# Tuning a minibinder against an archaeal glycine cleavage H protein

The target is a probable glycine cleavage system H protein from an Altiarchaeota archaeon.

Target sequence: MKMELPKNLRYNEYVWVKVEGKKATLGMTDYGLQQIKEIVFIELPKVGQSVRKGEEFTVLESVKWSGRISSPISGKVIEVHEELFDDPSTINRDPYGEGWICRIELSDSNELKELMDYGKATKWVEENL

Starting binder: SVDEELAIAAAAMNEVLDYLRRNYPGDPKAQRLRANLPKFYEHIVETYRTGQKTPAQTRRLIRRLVGLLRRAARKNPGLRLVYLQ

Computed backbone of the complex, before any changes:
């Protein structure tokens, strides 16, 4: 997929984060999904669950890969995208829109500093992918 | 056995697919679920038969598929999962 990265997100290799006040929306990057391919099953976190940075927030099965995706941030899960249970390939079709996975109430906003902004992520993708 | 669990899961999956096809033939969300369930089932079978996953790992995936089938039944009161009783 050759789409320009959204400018208002923070990034690591597999996860994007949209911050709106104390809330963060998490999903998967299009360039990370290129490595994973079509998702056929997703395990979502539960509302009320606490997640620490580095802990798994979702488990995926794809045609080429199965594994766990770690959260780059800490907080409490306040919303999950339950429609992904029925149609997890929504993540592949619209990673930055309808492919959102969960929303977290941030407990430590300083953790965002370790994520790449738009410019750094764009350069990282050009150099590594 | 894993083969018996796969057969039961397939029968239950077909109950869901038949129900959705009859009751929601034009609904885009139902169409996508009908497309995804067989893909997940085929993934489970393929990874088991090729040795990519152990019997224990395969049973975990079967339980996840069954969970999706039970979720569909909860949303659809007219859908009974006879093979999962």
């Amino acid at each position: 997929m050759k789409m320009e990265l959204p400018k208002n997100l923070r990034y690591n290799e597999y996860v994007w984060v949209k911050v709106e006040g104390k809330k963060a929306t998490l999903g998967m990057t299009d360039y990370g999904l290129q490595q994973i391919k079509e998702i056929v099953f997703i395990e979502l976190p539960k509302v009320g669950q606490s997640v620490r940075k580095g802990e798994e927030f979702t488990v995926l099965e794809s045609v080429k890969w199965s594994g766990r995706i770690s959260s780059p941030i800490s907080g409490k899960v306040i919303e999950v995208h339950e429609e992904l249970f029925d149609d997890p390939s929504t993540i592949n079709r619209d990673p930055y829109g309808e492919g959102w996975i969960c929303r977290i109430e941030l407990s430590d906003s300083n953790e965002l500093k370790e994520l790449m902004d738009y410019g750094k992520a764009t350069k990282w993708v050009e150099e590594n992918l | 056995s894993v083969d018996e669990e796969l057969a039961i899961a397939a029968a239950a999956m077909n109950e869901v697919l038949d129900y959705l096809r009859r009751n929601y033939p034009g609904d885009p969300k139902a169409q996508r679920l009908r497309a995804n369930l067989p893909k997940f089932y085929e993934h489970i079978v393929e990874t088991y038969r090729t040795g990519q996953k152990t019997p224990a790992q395969t049973r975990r995936l079967i339980r996840r598929l069954v969970g999706l089938l039970r979720r569909a039944a909860r949303k659809n009161p007219g859908l009974r999962l006879v093979y999962l009783q």

All structures here are modelled, and every effect on binding is a prediction drawn from them rather than a measurement.

## Helices 2 and 3 of the binder

Trial 1 swaps P28R, K39R and L68M into the starting binder, the first template, and the predicted effect is neutral. R39 keeps lysine's salt bridge to target E38 and adds contact with target V40. M68 lies against target F41 and F85 as leucine did, while position 28 makes no lasting contact. The template stays.

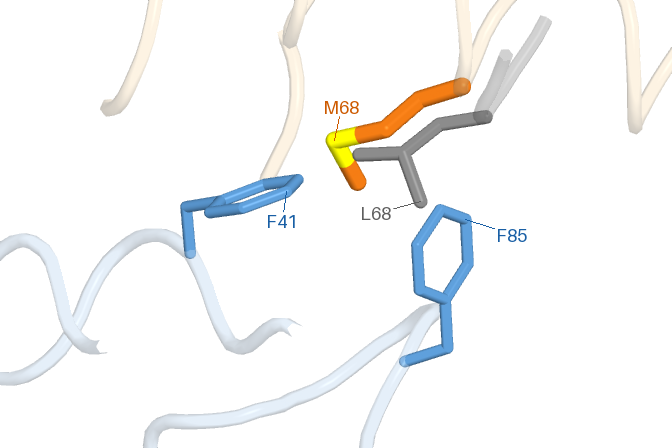
L68M beside target F41 and F85, with the old side chain gray, the new one orange and target residues blue. Only one of the repeated predictions is pictured each time, with dashes for its possible hydrogen bonds; only those that persist from model to model count as bonds in the text.

Trial 2 combines K29I, R32F, R64K and R71I, and the modelled interface deteriorates sharply. The original residues all pair with target carboxylates: K29 with E83, R32 with D87, R64 with E43 and E61, and R71 with D86. The variant cannot be placed reliably, perhaps because only position 64 still offers a positive charge to this acidic surface.

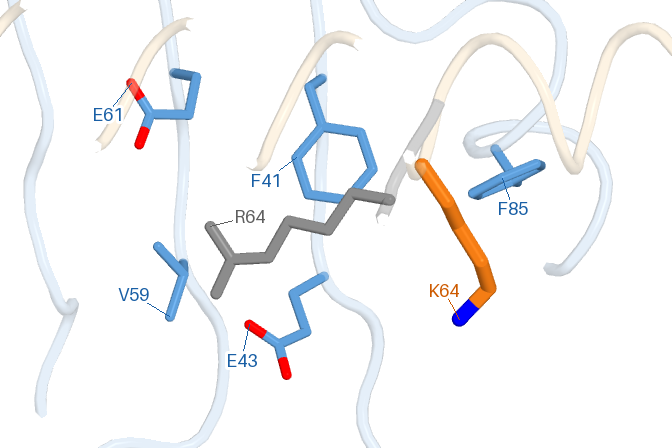
R64K near target F41, E43 and E61.

In trial 3, F40W, H43Y and R71M are predicted to be very harmful, and no dependable complex emerges. In the template, F40 rests against target V40 and F41, and H43 hydrogen-bonds to target E61. Larger rings may crowd this region, and methionine cannot replace R71's salt bridge.

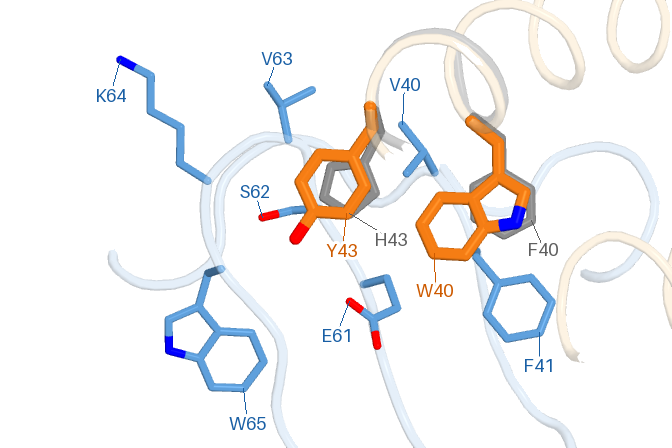
H43Y and F40W near target V40, F41 and E61.

Trial 4 introduces L33K, N36R, F40M and K53H, with a negative predicted effect. R36 gains a salt bridge to target D87 but gives up asparagine's hydrogen bond to the target V40 backbone. Position 33 leaves target D86, and H53 retains only a hydrogen bond to target E61 in place of lysine's salt bridge. M40 preserves the hydrophobic contacts, so the polar losses seem the likelier cause.

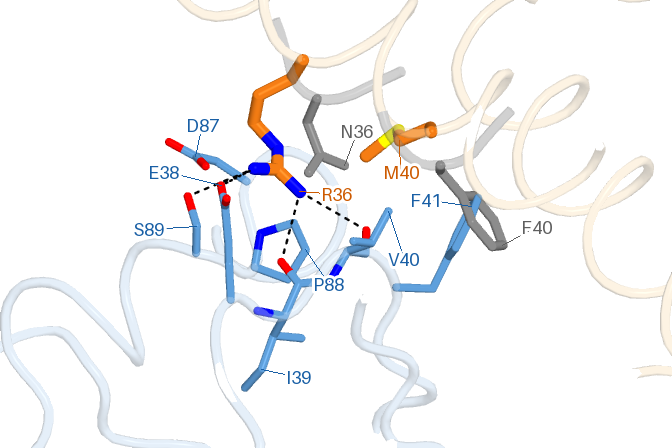
N36R and F40M near target V40, F41, D87 and P88.

With F40L, R64L and L68I in trial 5, the modelled interface deteriorates. All still touch target F41, but L64 cannot form arginine's salt bridges, and binder N36 loses its backbone hydrogen bond. Binder R60 takes over the pairing with target E43, apparently without making up the difference.

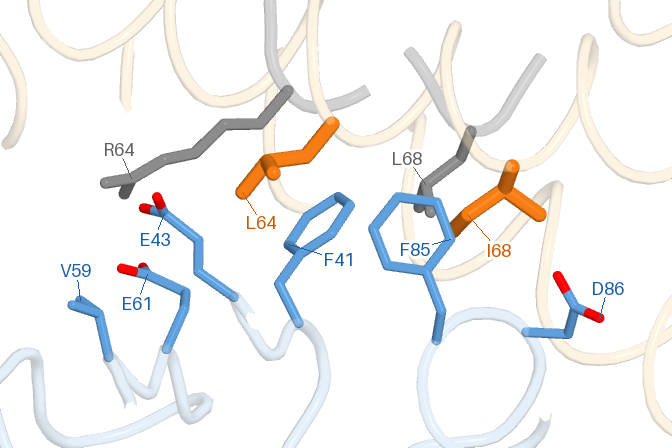
R64L and L68I near target F41, E43, E61 and F85.

## The target's acidic loop and aromatic patch

Trial 6 applies R32D, L33E and R64L, and the predicted effect is strongly negative. The binder's placement becomes uncertain. The swaps remove positive charge and put carboxylates at positions that faced target D86 and D87, so repulsion is a plausible explanation.

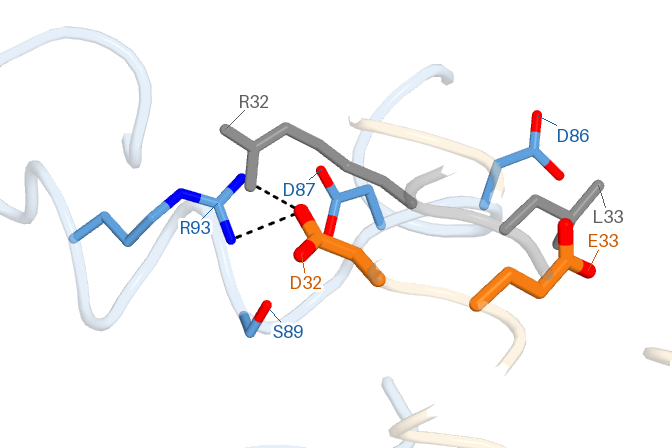
R32D and L33E near target D86, D87 and R93.

The swaps of trial 7, K29R, R32T, N36G and K39R, are predicted to be highly harmful, leaving no trustworthy arrangement to inspect. The lysine-to-arginine changes conserve charge. Suspicion falls more on T32, which cannot form a salt bridge with target D87, and G36, which has no side chain to reach the target backbone and may loosen the helix.

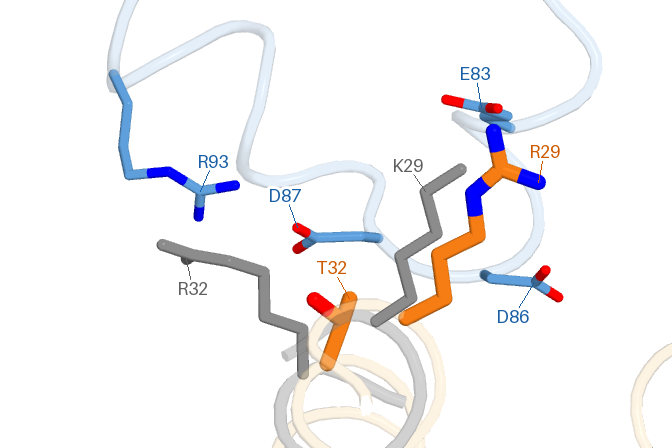
R32T and K29R near target E83 and D87, with the variant overlaid on the template's pose.

Trial 8 tests R32Q, L33E and R64K, and the modelled interface deteriorates. Q32 reduces the salt bridge with target D87 to a hydrogen bond, and E33 sits next to the like-charged target D86. K64 still pairs with target E43 but no longer with E61. Each change plausibly worsens the electrostatic match.

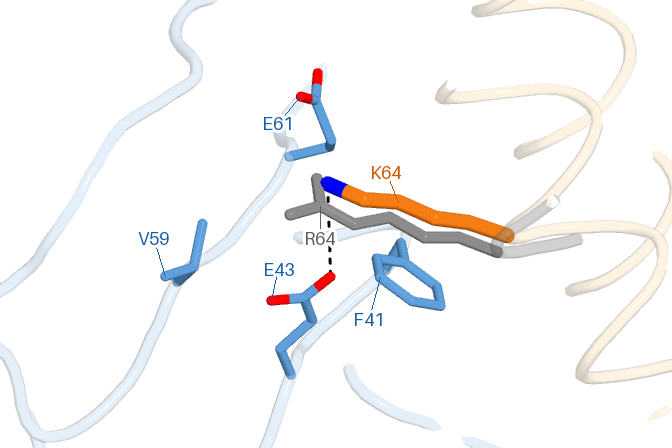
R64K near target F41, E43 and E61.

For R32Q, L68A and K75N in trial 9, the predicted effect is heavily negative. The small A68 touches target F85 but loses F41. Q32 stays near target D87 without a salt bridge, and N75 forfeits lysine's pairing with target D86. Binder R71 loses its bridge to D86 too, so both hydrophobic and charged contacts suffer.

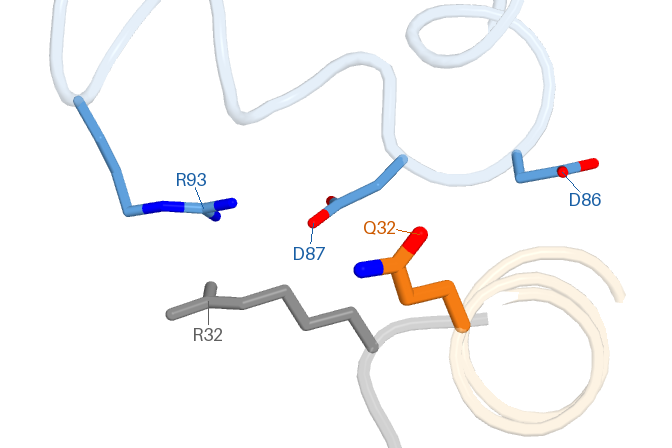
R32Q near target D86, D87 and R93.

Trial 10 brings in R64L, L68F and K75M, and the modelled interface deteriorates markedly. L64 stays against target F41 without arginine's salt bridges, and M75 loses target D86. Like alanine, F68 contacts target F85 but not F41, which suggests that shape matters here as well as size.

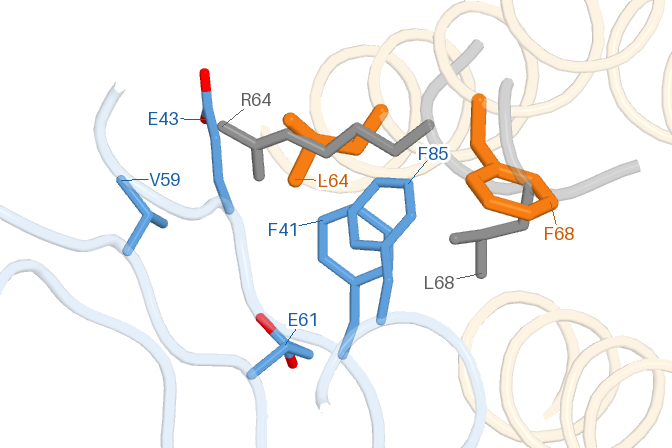
R64L and L68F near target F41, E43, E61 and F85.

In trial 11, R32K, F40M and R71H are predicted to be harmful. K32 and M40 keep their predecessors' contacts, whereas H71 gives up target E82, F85 and D86. Binder N36 also shifts from the target V40 backbone toward D86 and D87. The loss of arginine's reach and charge at 71 is a likely contributor, though it is not tested alone.

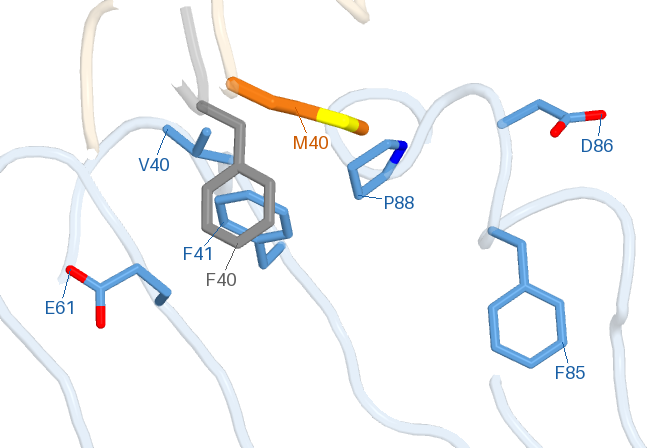
F40M near target V40, F41 and P88.

## The face of helix 2 and its surroundings

Trial 12 makes the swaps K39L, F40Y, H43Y and R64Q, with a severely negative predicted effect. The model cannot settle on a complex. The charges that paired with target E38, E43 and E61 are gone, and the tyrosines may fit poorly beside target V40.

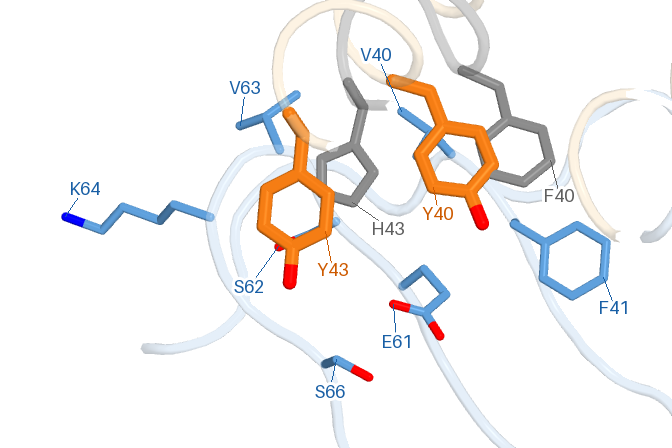
H43Y and F40Y near target V40, F41 and E61.

Under R32D, L33R, F40M and K53L in trial 13, the modelled interface deteriorates greatly, and the docking is again unreliable. D32 may repel target D87, and L53 can replace neither lysine's salt bridge to target E61 nor its hydrogen bond to target S66.

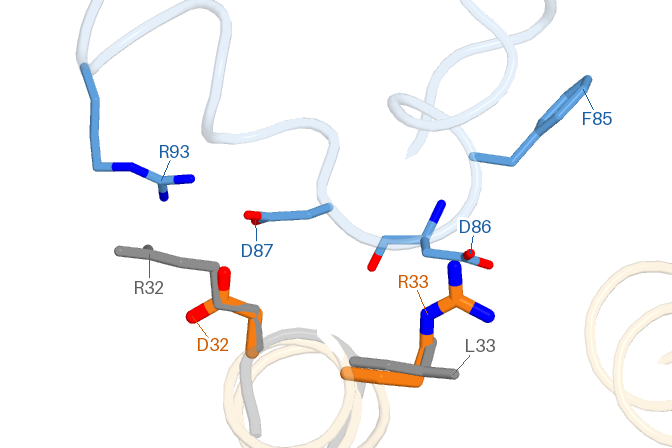
R32D and L33R near target D86 and D87, with the variant superimposed on the template's pose.

Trial 14 combines Y24N, L33I and P38I, and the predicted effect is positive. I33 touches target D86 as leucine did, and the other positions have no stable target contact before or after, so the contacts do not explain the gain. Removing a proline from helix 2 could steady the helix. These swaps pass into the template.

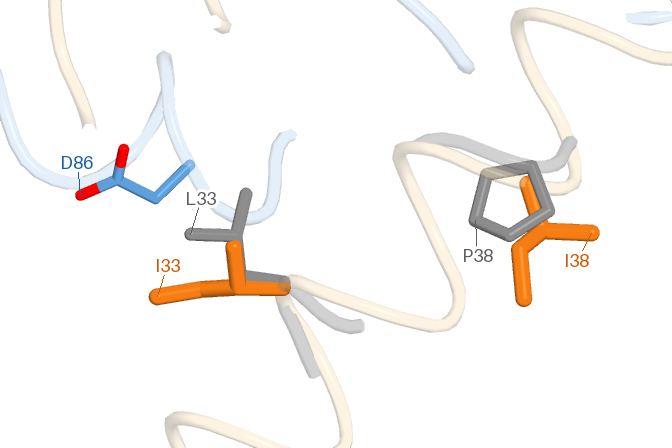
L33I and P38I, with target D86.

With K39R, L65F and L68M in trial 15, the modelled interface improves. R39 keeps the salt bridge to target E38 and extends to target V40 and V63, M68 still spans target F41 and F85, and binder H43 gains a hydrogen bond to the target S62 backbone. F65 makes no persistent target contact. Because K39R and L68M belong to the neutral set of trial 1, the gain may depend on F65 or on the altered background. This variant becomes the template.

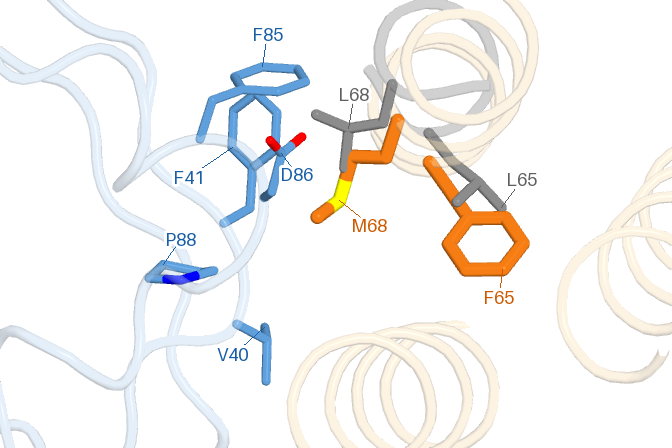
L68M and L65F near target F41 and F85.

Trial 16 introduces I33V, F40G and R64D, which are predicted to be very harmful. V33 only grazes target D86, and G40 all but loses target V40 and F41. Although R64 has no salt bridge in this template, it does lie against target F41. D64 abandons that contact and brings a negative charge close to target E43.

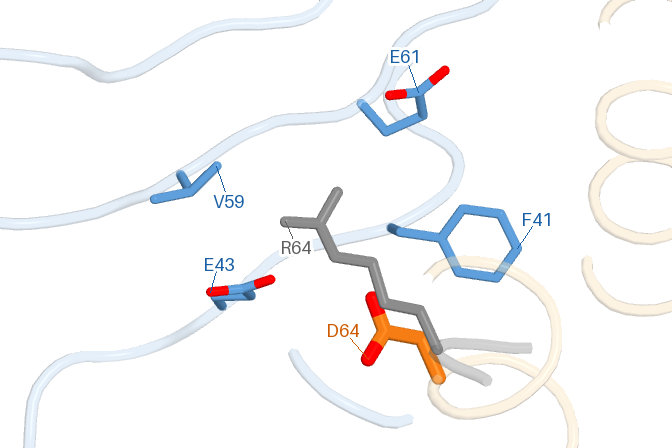
R64D near target F41, E43 and E61.

The swaps of trial 17, A30V, R32N, E42R and A72Q, are predicted to be helpful. Q72 adds a hydrogen bond to target D86 where alanine had no contact. N32 gives up the salt bridge to target D87, but also removes a positive charge beside target R93, so that bridge is evidently dispensable in this setting. V30 and R42 hold no regular target contact, though E42R may suit an acidic partner by making the binder more positive. No swap can be credited alone, and all join the template.

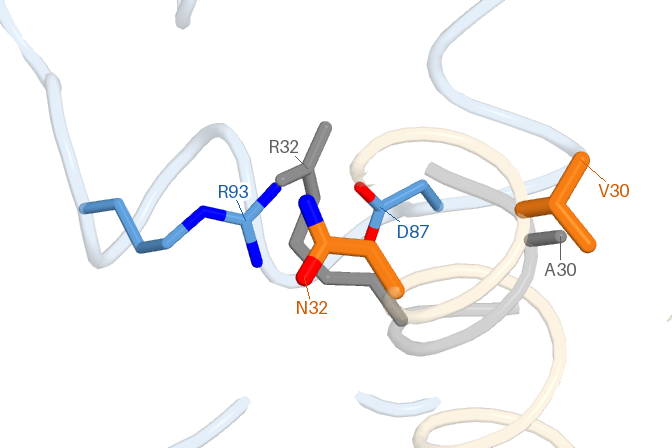
R32N and A30V, with target D87 and R93.

Trial 18 tests N32P, N36W, H43Y and R71I, and the predicted effect is strongly negative, with no credible binding arrangement. Proline may distort helix 2, and the bulky W36 and Y43 probably disrupt the hydrogen bonds to the target V40 and S62 backbones. I71 cannot pair with target D86.

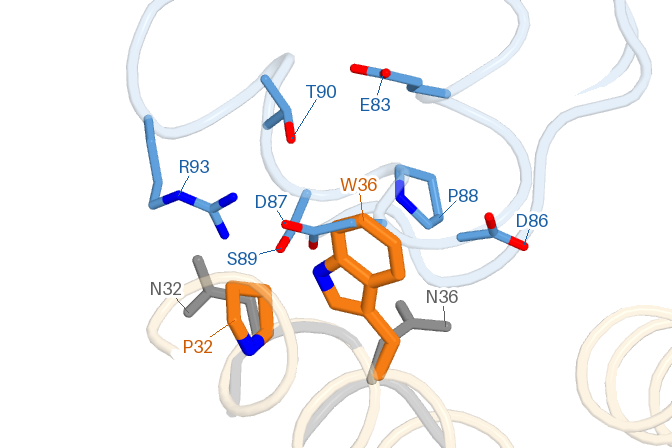
N36W and N32P near target D86, D87 and P88, with the variant overlaid on the template's pose.

## The complex as a whole

The best design is the trial 17 variant, which carries the swaps of trials 14, 15 and 17. Its interface is confidently modelled and predicted to be far better than that of the starting binder.

Final binder: SVDEELAIAAAAMNEVLDYLRRNNPGDPKVQNIRANLIRFYRHIVETYRTGQKTPAQTRRLIRRFVGMLRRQARKNPGLRLVYLQ

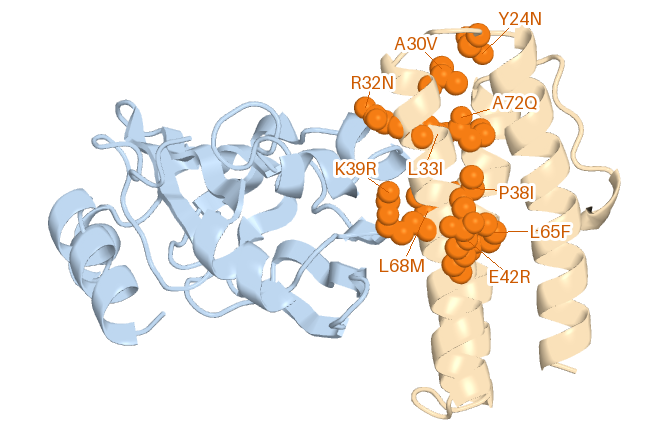
The final complex, with the target pale blue, the binder pale orange and side chains that differ from the start as orange spheres.

## What the target asks of a binder

The predictions favor a hydrophobic center over target V40, F41 and F85, formed by phenylalanine at binder position 40, leucine or methionine at 68, and the side chain of R64. Around it they favor long, positive side chains: binder R39 for target E38, K53 for E61, and R71 and K75 for D86. Neutral hydrogen bonders complete the surface, with binder N36 at the target V40 backbone, H43 at E61 and the S62 backbone, and Q72 at D86. Position 32 need not be charged, and positions away from the interface may also matter.

The predictions argue against acidic residues at binder positions 32, 33 and 64, very small side chains at 36, 40 and 68, larger rings at 36, 40 and 43, and replacing R64 or R71. Since every trial changes several residues, these preferences are inferred from combinations of swaps.